# Shaping a helical minibinder for a DUF2958 protein

The binder covers a largely acidic surface of a bacterial DUF2958 domain-containing protein. Strands carrying a histidine and several hydrophobic side chains form much of the site, while glutamates and aspartates are spread over the strands, nearby loops and a helix.

Target sequence: MKLLTKEIEKKLPPLSTNDNKKPEDIQIIIKFFHAYSNWTWYAIEGEREGDDFVFYGYVRGCENELGHFSLSELEEIRIKGIGIERDMYFGKHSLAEAMAKRL

Starting binder, 88 residues: SAVERARKLLEVWLRILDRELEKLKNSGDTRAYNRVYSKSKEVKRKFSKFLKRVKKGGNPSLEELVRLIFAARRLAREAEKALRRRRQ

The binder meets this surface with helices 1 and 3. Each variant makes substitutions in the template, meaning the best binder so far, and is compared with it. However plausible they seem, all structures and binding effects here are computed, not measured.

## Variant 1

What happens when Ile16, in helix 1, changes to Val? Predicted affinity holds about level, and the template keeps Ile. Both side chains rest against the target's Val54 and His68, so the extra carbon seems to add little.

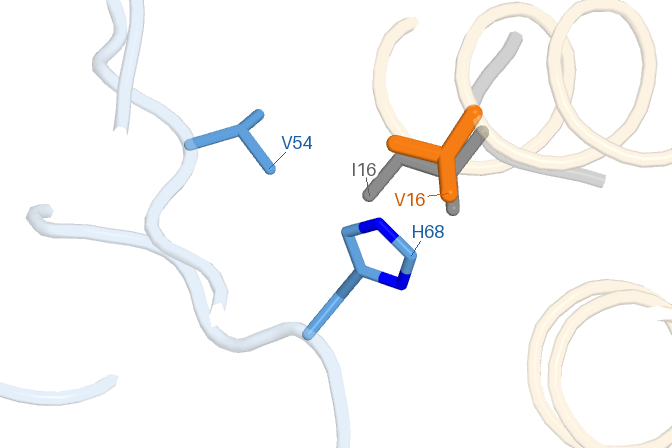
Ile16 to Val beside Val54 and His68, with the old side chain gray, the new one orange and target residues blue. The close-ups each come from a single predicted structure, whose polar contacts are dashed; a bond that most other predictions lack is treated as absent in the text.

## Variant 2

How does Val12 to Arg, also in helix 1, fare? It ranks far worse. Val12 lies against the target's Glu49, whereas the variant cannot be placed reliably. Despite its complementary charge, arginine may be too large here.

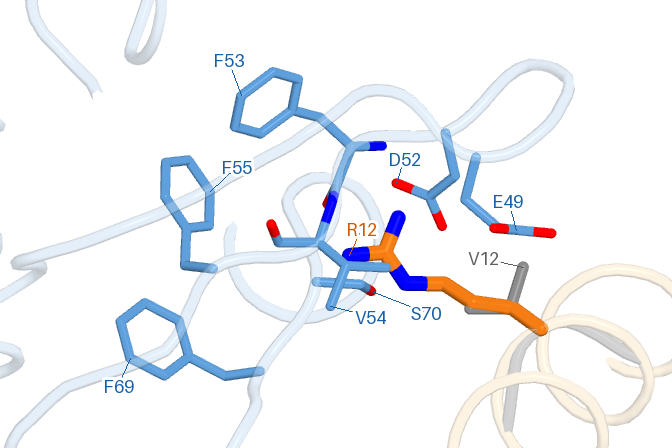
Val12 to Arg, overlaid on the template's pose, near target Glu49, Asp52 and Val54.

## Variant 3

What follows from pairing Arg5 to His with Lys23 to Tyr in helix 1? Predicted affinity falls sharply. In the template, Arg5 forms a salt bridge with target Glu76, while Lys23 bridges to target Asp19 and hydrogen-bonds to target Ser16. The variant's position is uncertain, and either loss of charge could be responsible.

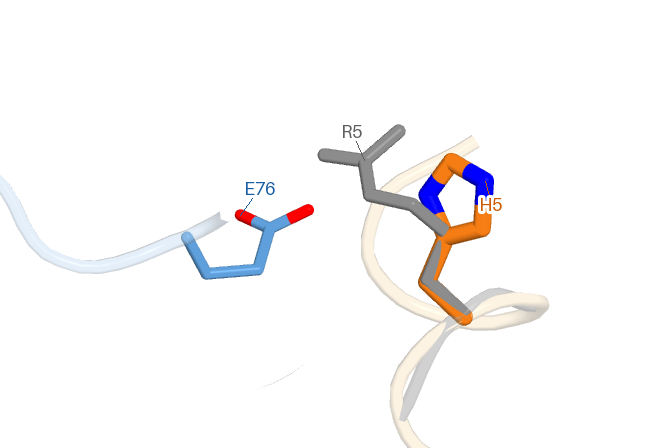
Arg5 to His, overlaid on the template's pose, near target Glu76.

## Variant 4

What does Leu9 to Lys do in helix 1? It is computed to be unfavorable. Leucine's contact with target Glu73 gives way to a salt bridge with target Glu76. The binder's Arg5 loses its own bridge there, which suggests competition.

Elsewhere, binder Arg15 stops packing against target Glu49, and binder Glu80 moves its hydrogen bond from target Tyr56 to His68.

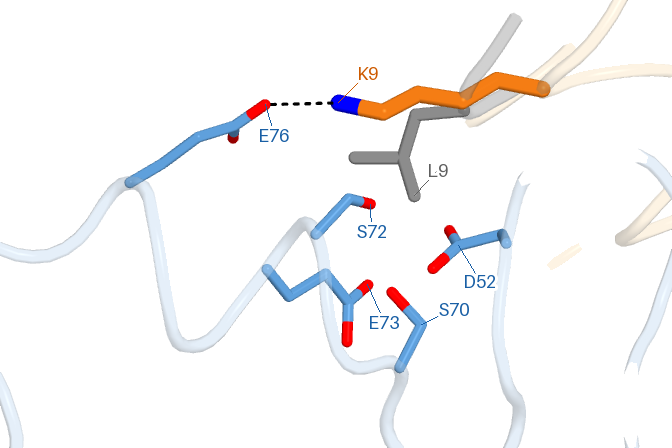
Leu9 to Lys near target Ser72, Glu73 and Glu76.

## Variant 5

What if Leu9 to Ser comes with Arg84 to Phe, in helix 3? By the model, this variant is much less likely to bind. Leu9 and Arg84 normally touch the target's Glu73 and Leu66, respectively, but no dependable complex emerges, and this result cannot separate the two substitutions.

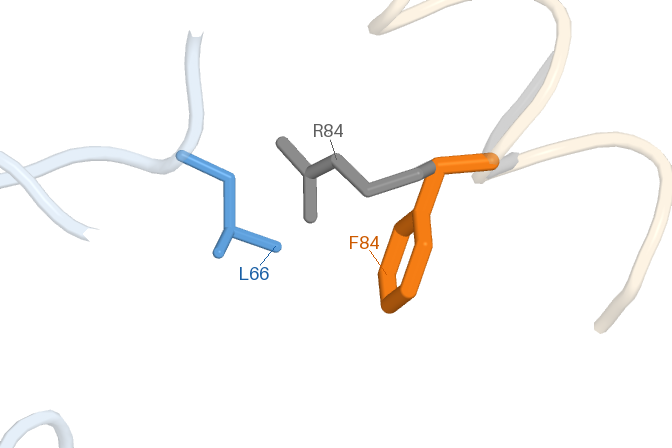
Arg84 to Phe, overlaid on the template's pose, beside target Leu66.

## Variant 6

How does helix 1 take Arg15 to Leu? Predicted affinity decreases steeply. Arg15 both lies against target Glu49 and pairs with its charge. Leucine cannot form that salt bridge, which may be why its binding mode is unresolved.

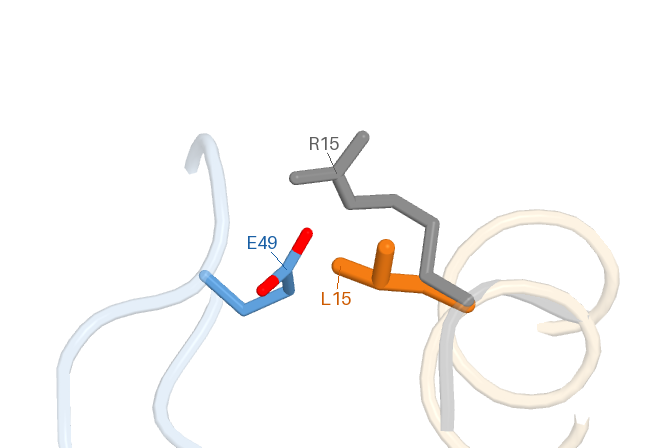
Arg15 to Leu, overlaid on the template's pose, beside target Glu49.

## Variant 7

Where does Arg5 to Tyr leave the design? It ranks far worse. A neutral ring cannot replace the salt bridge to target Glu76, and the binder has no clear placement. Position 5 appears to need positive charge.

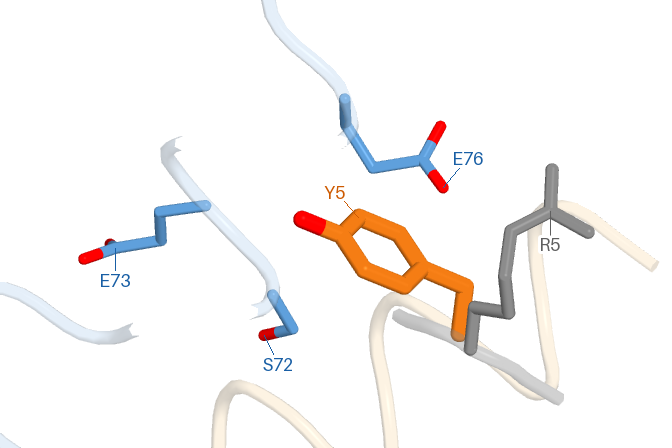
Arg5 to Tyr near target Ser72, Glu73 and Glu76.

## Variant 8

What comes of Lys81 to Arg in helix 3? Predicted affinity rises, and this becomes the template. Lysine pairs with target Glu65, while arginine's broader charged group also reaches target Glu63.

Binder Arg84 gains a bridge to target Glu65 too, and binder Glu80 leaves target Tyr56 for His68. The benefit may lie partly in these neighboring adjustments.

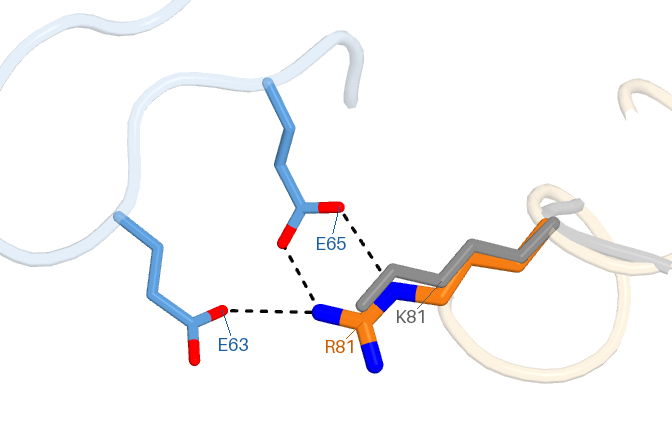
Lys81 to Arg beside target Glu63 and Glu65.

## Variant 9

How do Arg77 to His and Arg87 to Lys, both in helix 3, fare together? The pair is computed to be strongly unfavorable. In the template, Arg77 packs and forms a salt bridge with target Glu65, while Arg87 only grazes target Asp19. The variant docks uncertainly. Losing the bridge is a plausible cause, though neither substitution is tested alone.

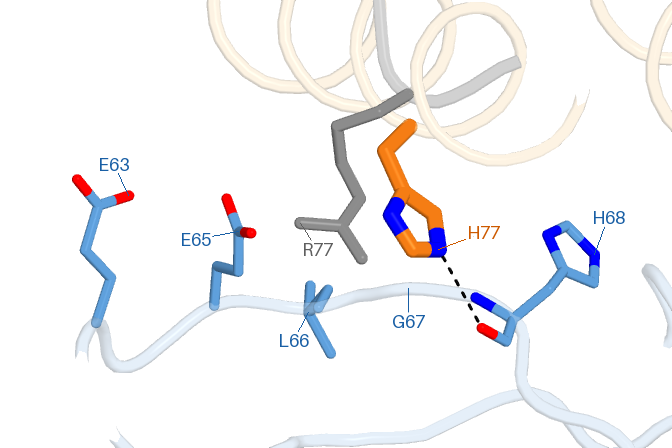
Arg77 to His near target Glu63, Glu65 and His68.

## Variant 10

What is the effect of Glu20 to Tyr in helix 1? Predicted affinity falls a long way. Glu20 sits against target His68, and with tyrosine no convincing arrangement appears. The bulky ring may not fit there.

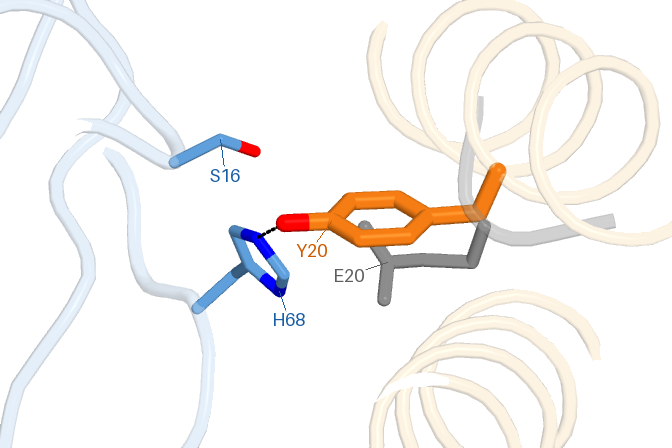
Glu20 to Tyr near target Ser16 and His68.

## Variant 11

What about Arg5 to Lys? It ranks better and is carried forward. Both residues form the salt bridge with target Glu76, consistent with a need for positive charge. The contacts do not explain lysine's advantage.

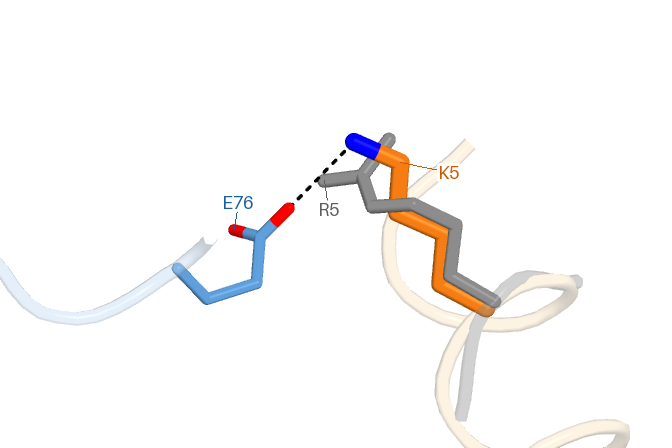
Arg5 to Lys beside target Glu76.

## Variant 12

How does helix 3 respond to Glu80 to Gln? Predicted affinity decreases greatly. Glutamine keeps the hydrogen bond to target His68 but no longer packs against it. Since the two side chains are similar in size, the negative charge probably matters.

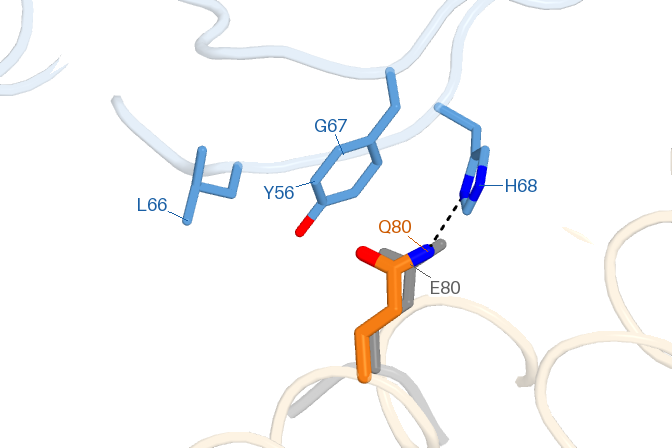
Glu80 to Gln near target Tyr56 and His68.

## Variant 13

What does Leu9 to Ser do on its own? The model finds binding much less likely. Serine may be too small to replace leucine against target Glu73, and the binder's position becomes unclear. This substitution could thus account for variant 5, leaving the effect of Phe84 unknown.

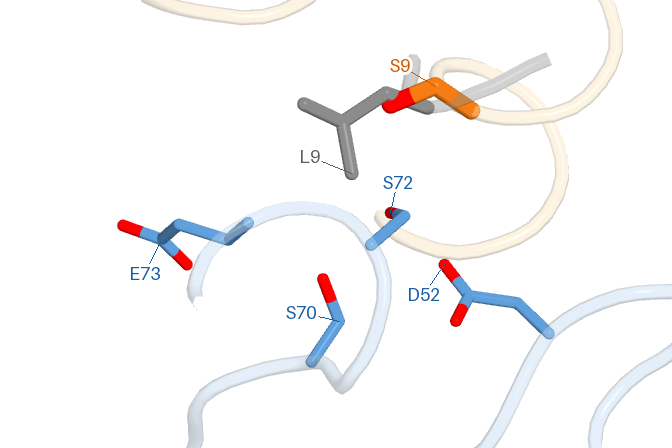
Leu9 to Ser near target Asp52, Ser70 and Glu73.

## Variant 14

And how does Leu9 to His compare with the template? It ranks far worse. Again, no trustworthy complex is predicted. A rigid, mostly neutral ring may neither mimic leucine against target Glu73 nor pair well with the nearby acids.

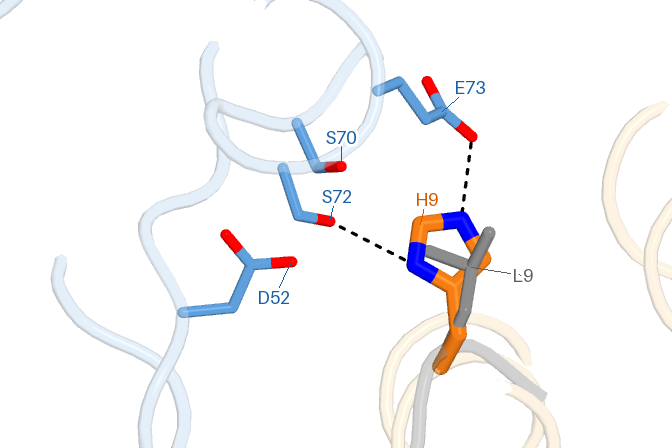
Leu9 to His near target Asp52, Ser72 and Glu73.

## Variant 15

What happens with Ala76 to Ile in helix 3? Predicted affinity increases, and Ile76 joins the template. Alanine has no lasting target contact, and isoleucine only brushes target His68.

However, the binder's Trp13 now also nestles against target Val54, Phe69 and Ser70, while binder Arg15 loses its packing against target Glu49. Isoleucine may act indirectly, by helping to seat the tryptophan.

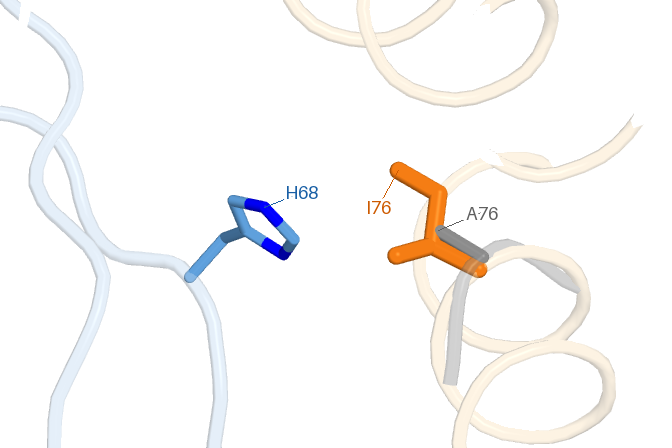
Ala76 to Ile beside target His68.

## Variant 16

Where does Arg15 to Tyr stand? It is computed to be highly unfavorable. The template's Arg15 still bridges to target Glu49, whereas the variant finds no well-defined position. As with leucine, the missing charge is the likely reason.

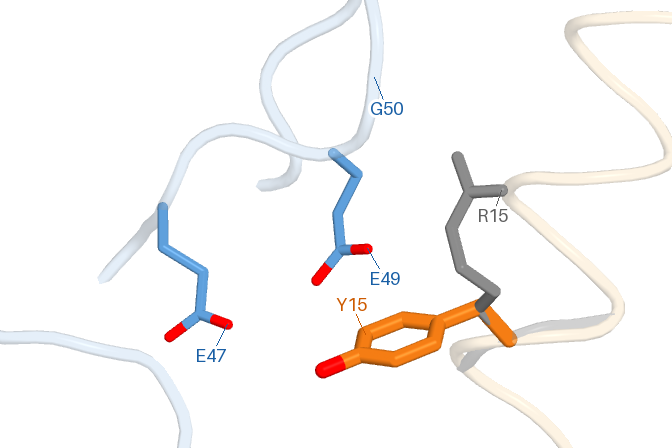
Arg15 to Tyr, overlaid on the template's pose, near target Glu47, Glu49 and Gly50.

## Variant 17

What results from combining Leu9 to Arg with Glu80 to Asp? The variant is more likely to bind, by the model, and both substitutions are kept. Arg9 trades leucine's contact with target Glu73 for a hydrogen bond to target Ser72 and a salt bridge to target Glu76. Unlike in variant 4, binder position 5 retains its bridge.

Glu80 hydrogen-bonds to target Tyr56 in this template, while the shorter, still acidic Asp80 bonds to target His68. Binder Arg84 also gains packing against target Leu66. Neither substitution can be credited alone.

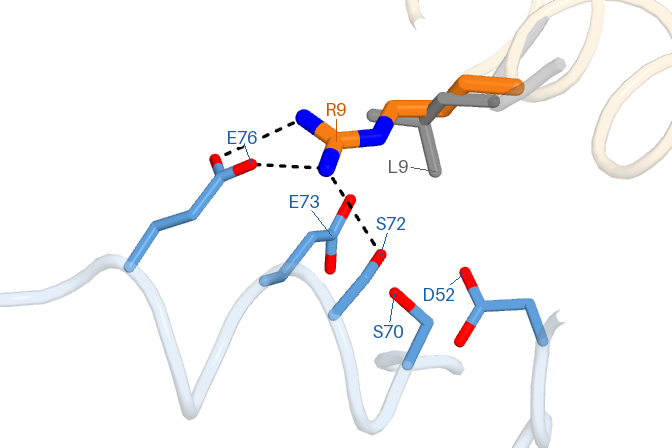
Leu9 to Arg near target Ser72, Glu73 and Glu76.

## Variant 18

How do Lys8 to Thr in helix 1 and Arg81 to Ala in helix 3 play out? The pair ranks about the same, so the template stays. Lys8's bridge to target Asp51 disappears, as do Arg81's to target Glu63 and Glu65. Binder Arg84 also loses its bridge to target Glu65 and its packing against target Leu66. The contacts leave unexplained why these losses cost so little.

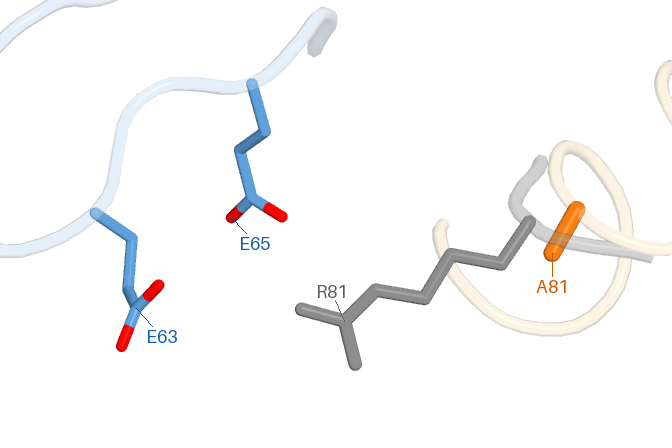
Arg81 to Ala near target Glu63 and Glu65.

## What this target wants from a binder

The best design is variant 17, which carries Arg5 to Lys, Leu9 to Arg, Ala76 to Ile, Glu80 to Asp and Lys81 to Arg. It ranks far better than the start, and its interface is predicted with confidence.

Final sequence: SAVEKARKRLEVWLRILDRELEKLKNSGDTRAYNRVYSKSKEVKRKFSKFLKRVKKGGNPSLEELVRLIFAARRLIREADRALRRRRQ

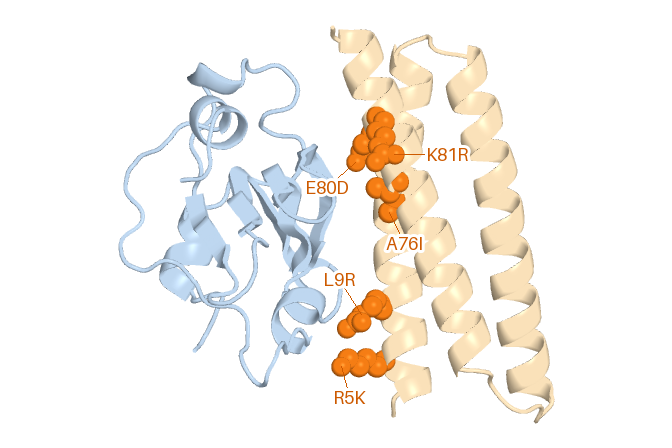
The whole final complex, with the target pale blue, the binder pale orange and side chains that differ from the start as orange spheres.

The predictions favor a hydrophobic center surrounded by positive charge. The binder's Trp13 and Ile16 cover target Val54 and His68, apparently helped by Ile76, and valine serves about equally at 16. Binder Val12 and Glu20 rest against target Glu49 and His68, respectively.

Around that center, the favored binder offers lysine at 5 for target Glu76, arginine at 15 for target Glu49, and an acid at 80 near target His68. Its Arg19, Lys23, Arg73 and Arg84 make further salt bridges. Position 9 suits leucine, or arginine when paired with Asp80. Arginine is preferred to lysine at 81, although the bridges from 8 and 81 can be removed together with little predicted change.

The predictions argue against neutral replacements at 5, 15 and 80, against bulky ones at 12 and 20, and against serine, histidine or lysine at 9. They also favor leaving Lys23 and Arg77 in place, though that evidence comes only from paired substitutions.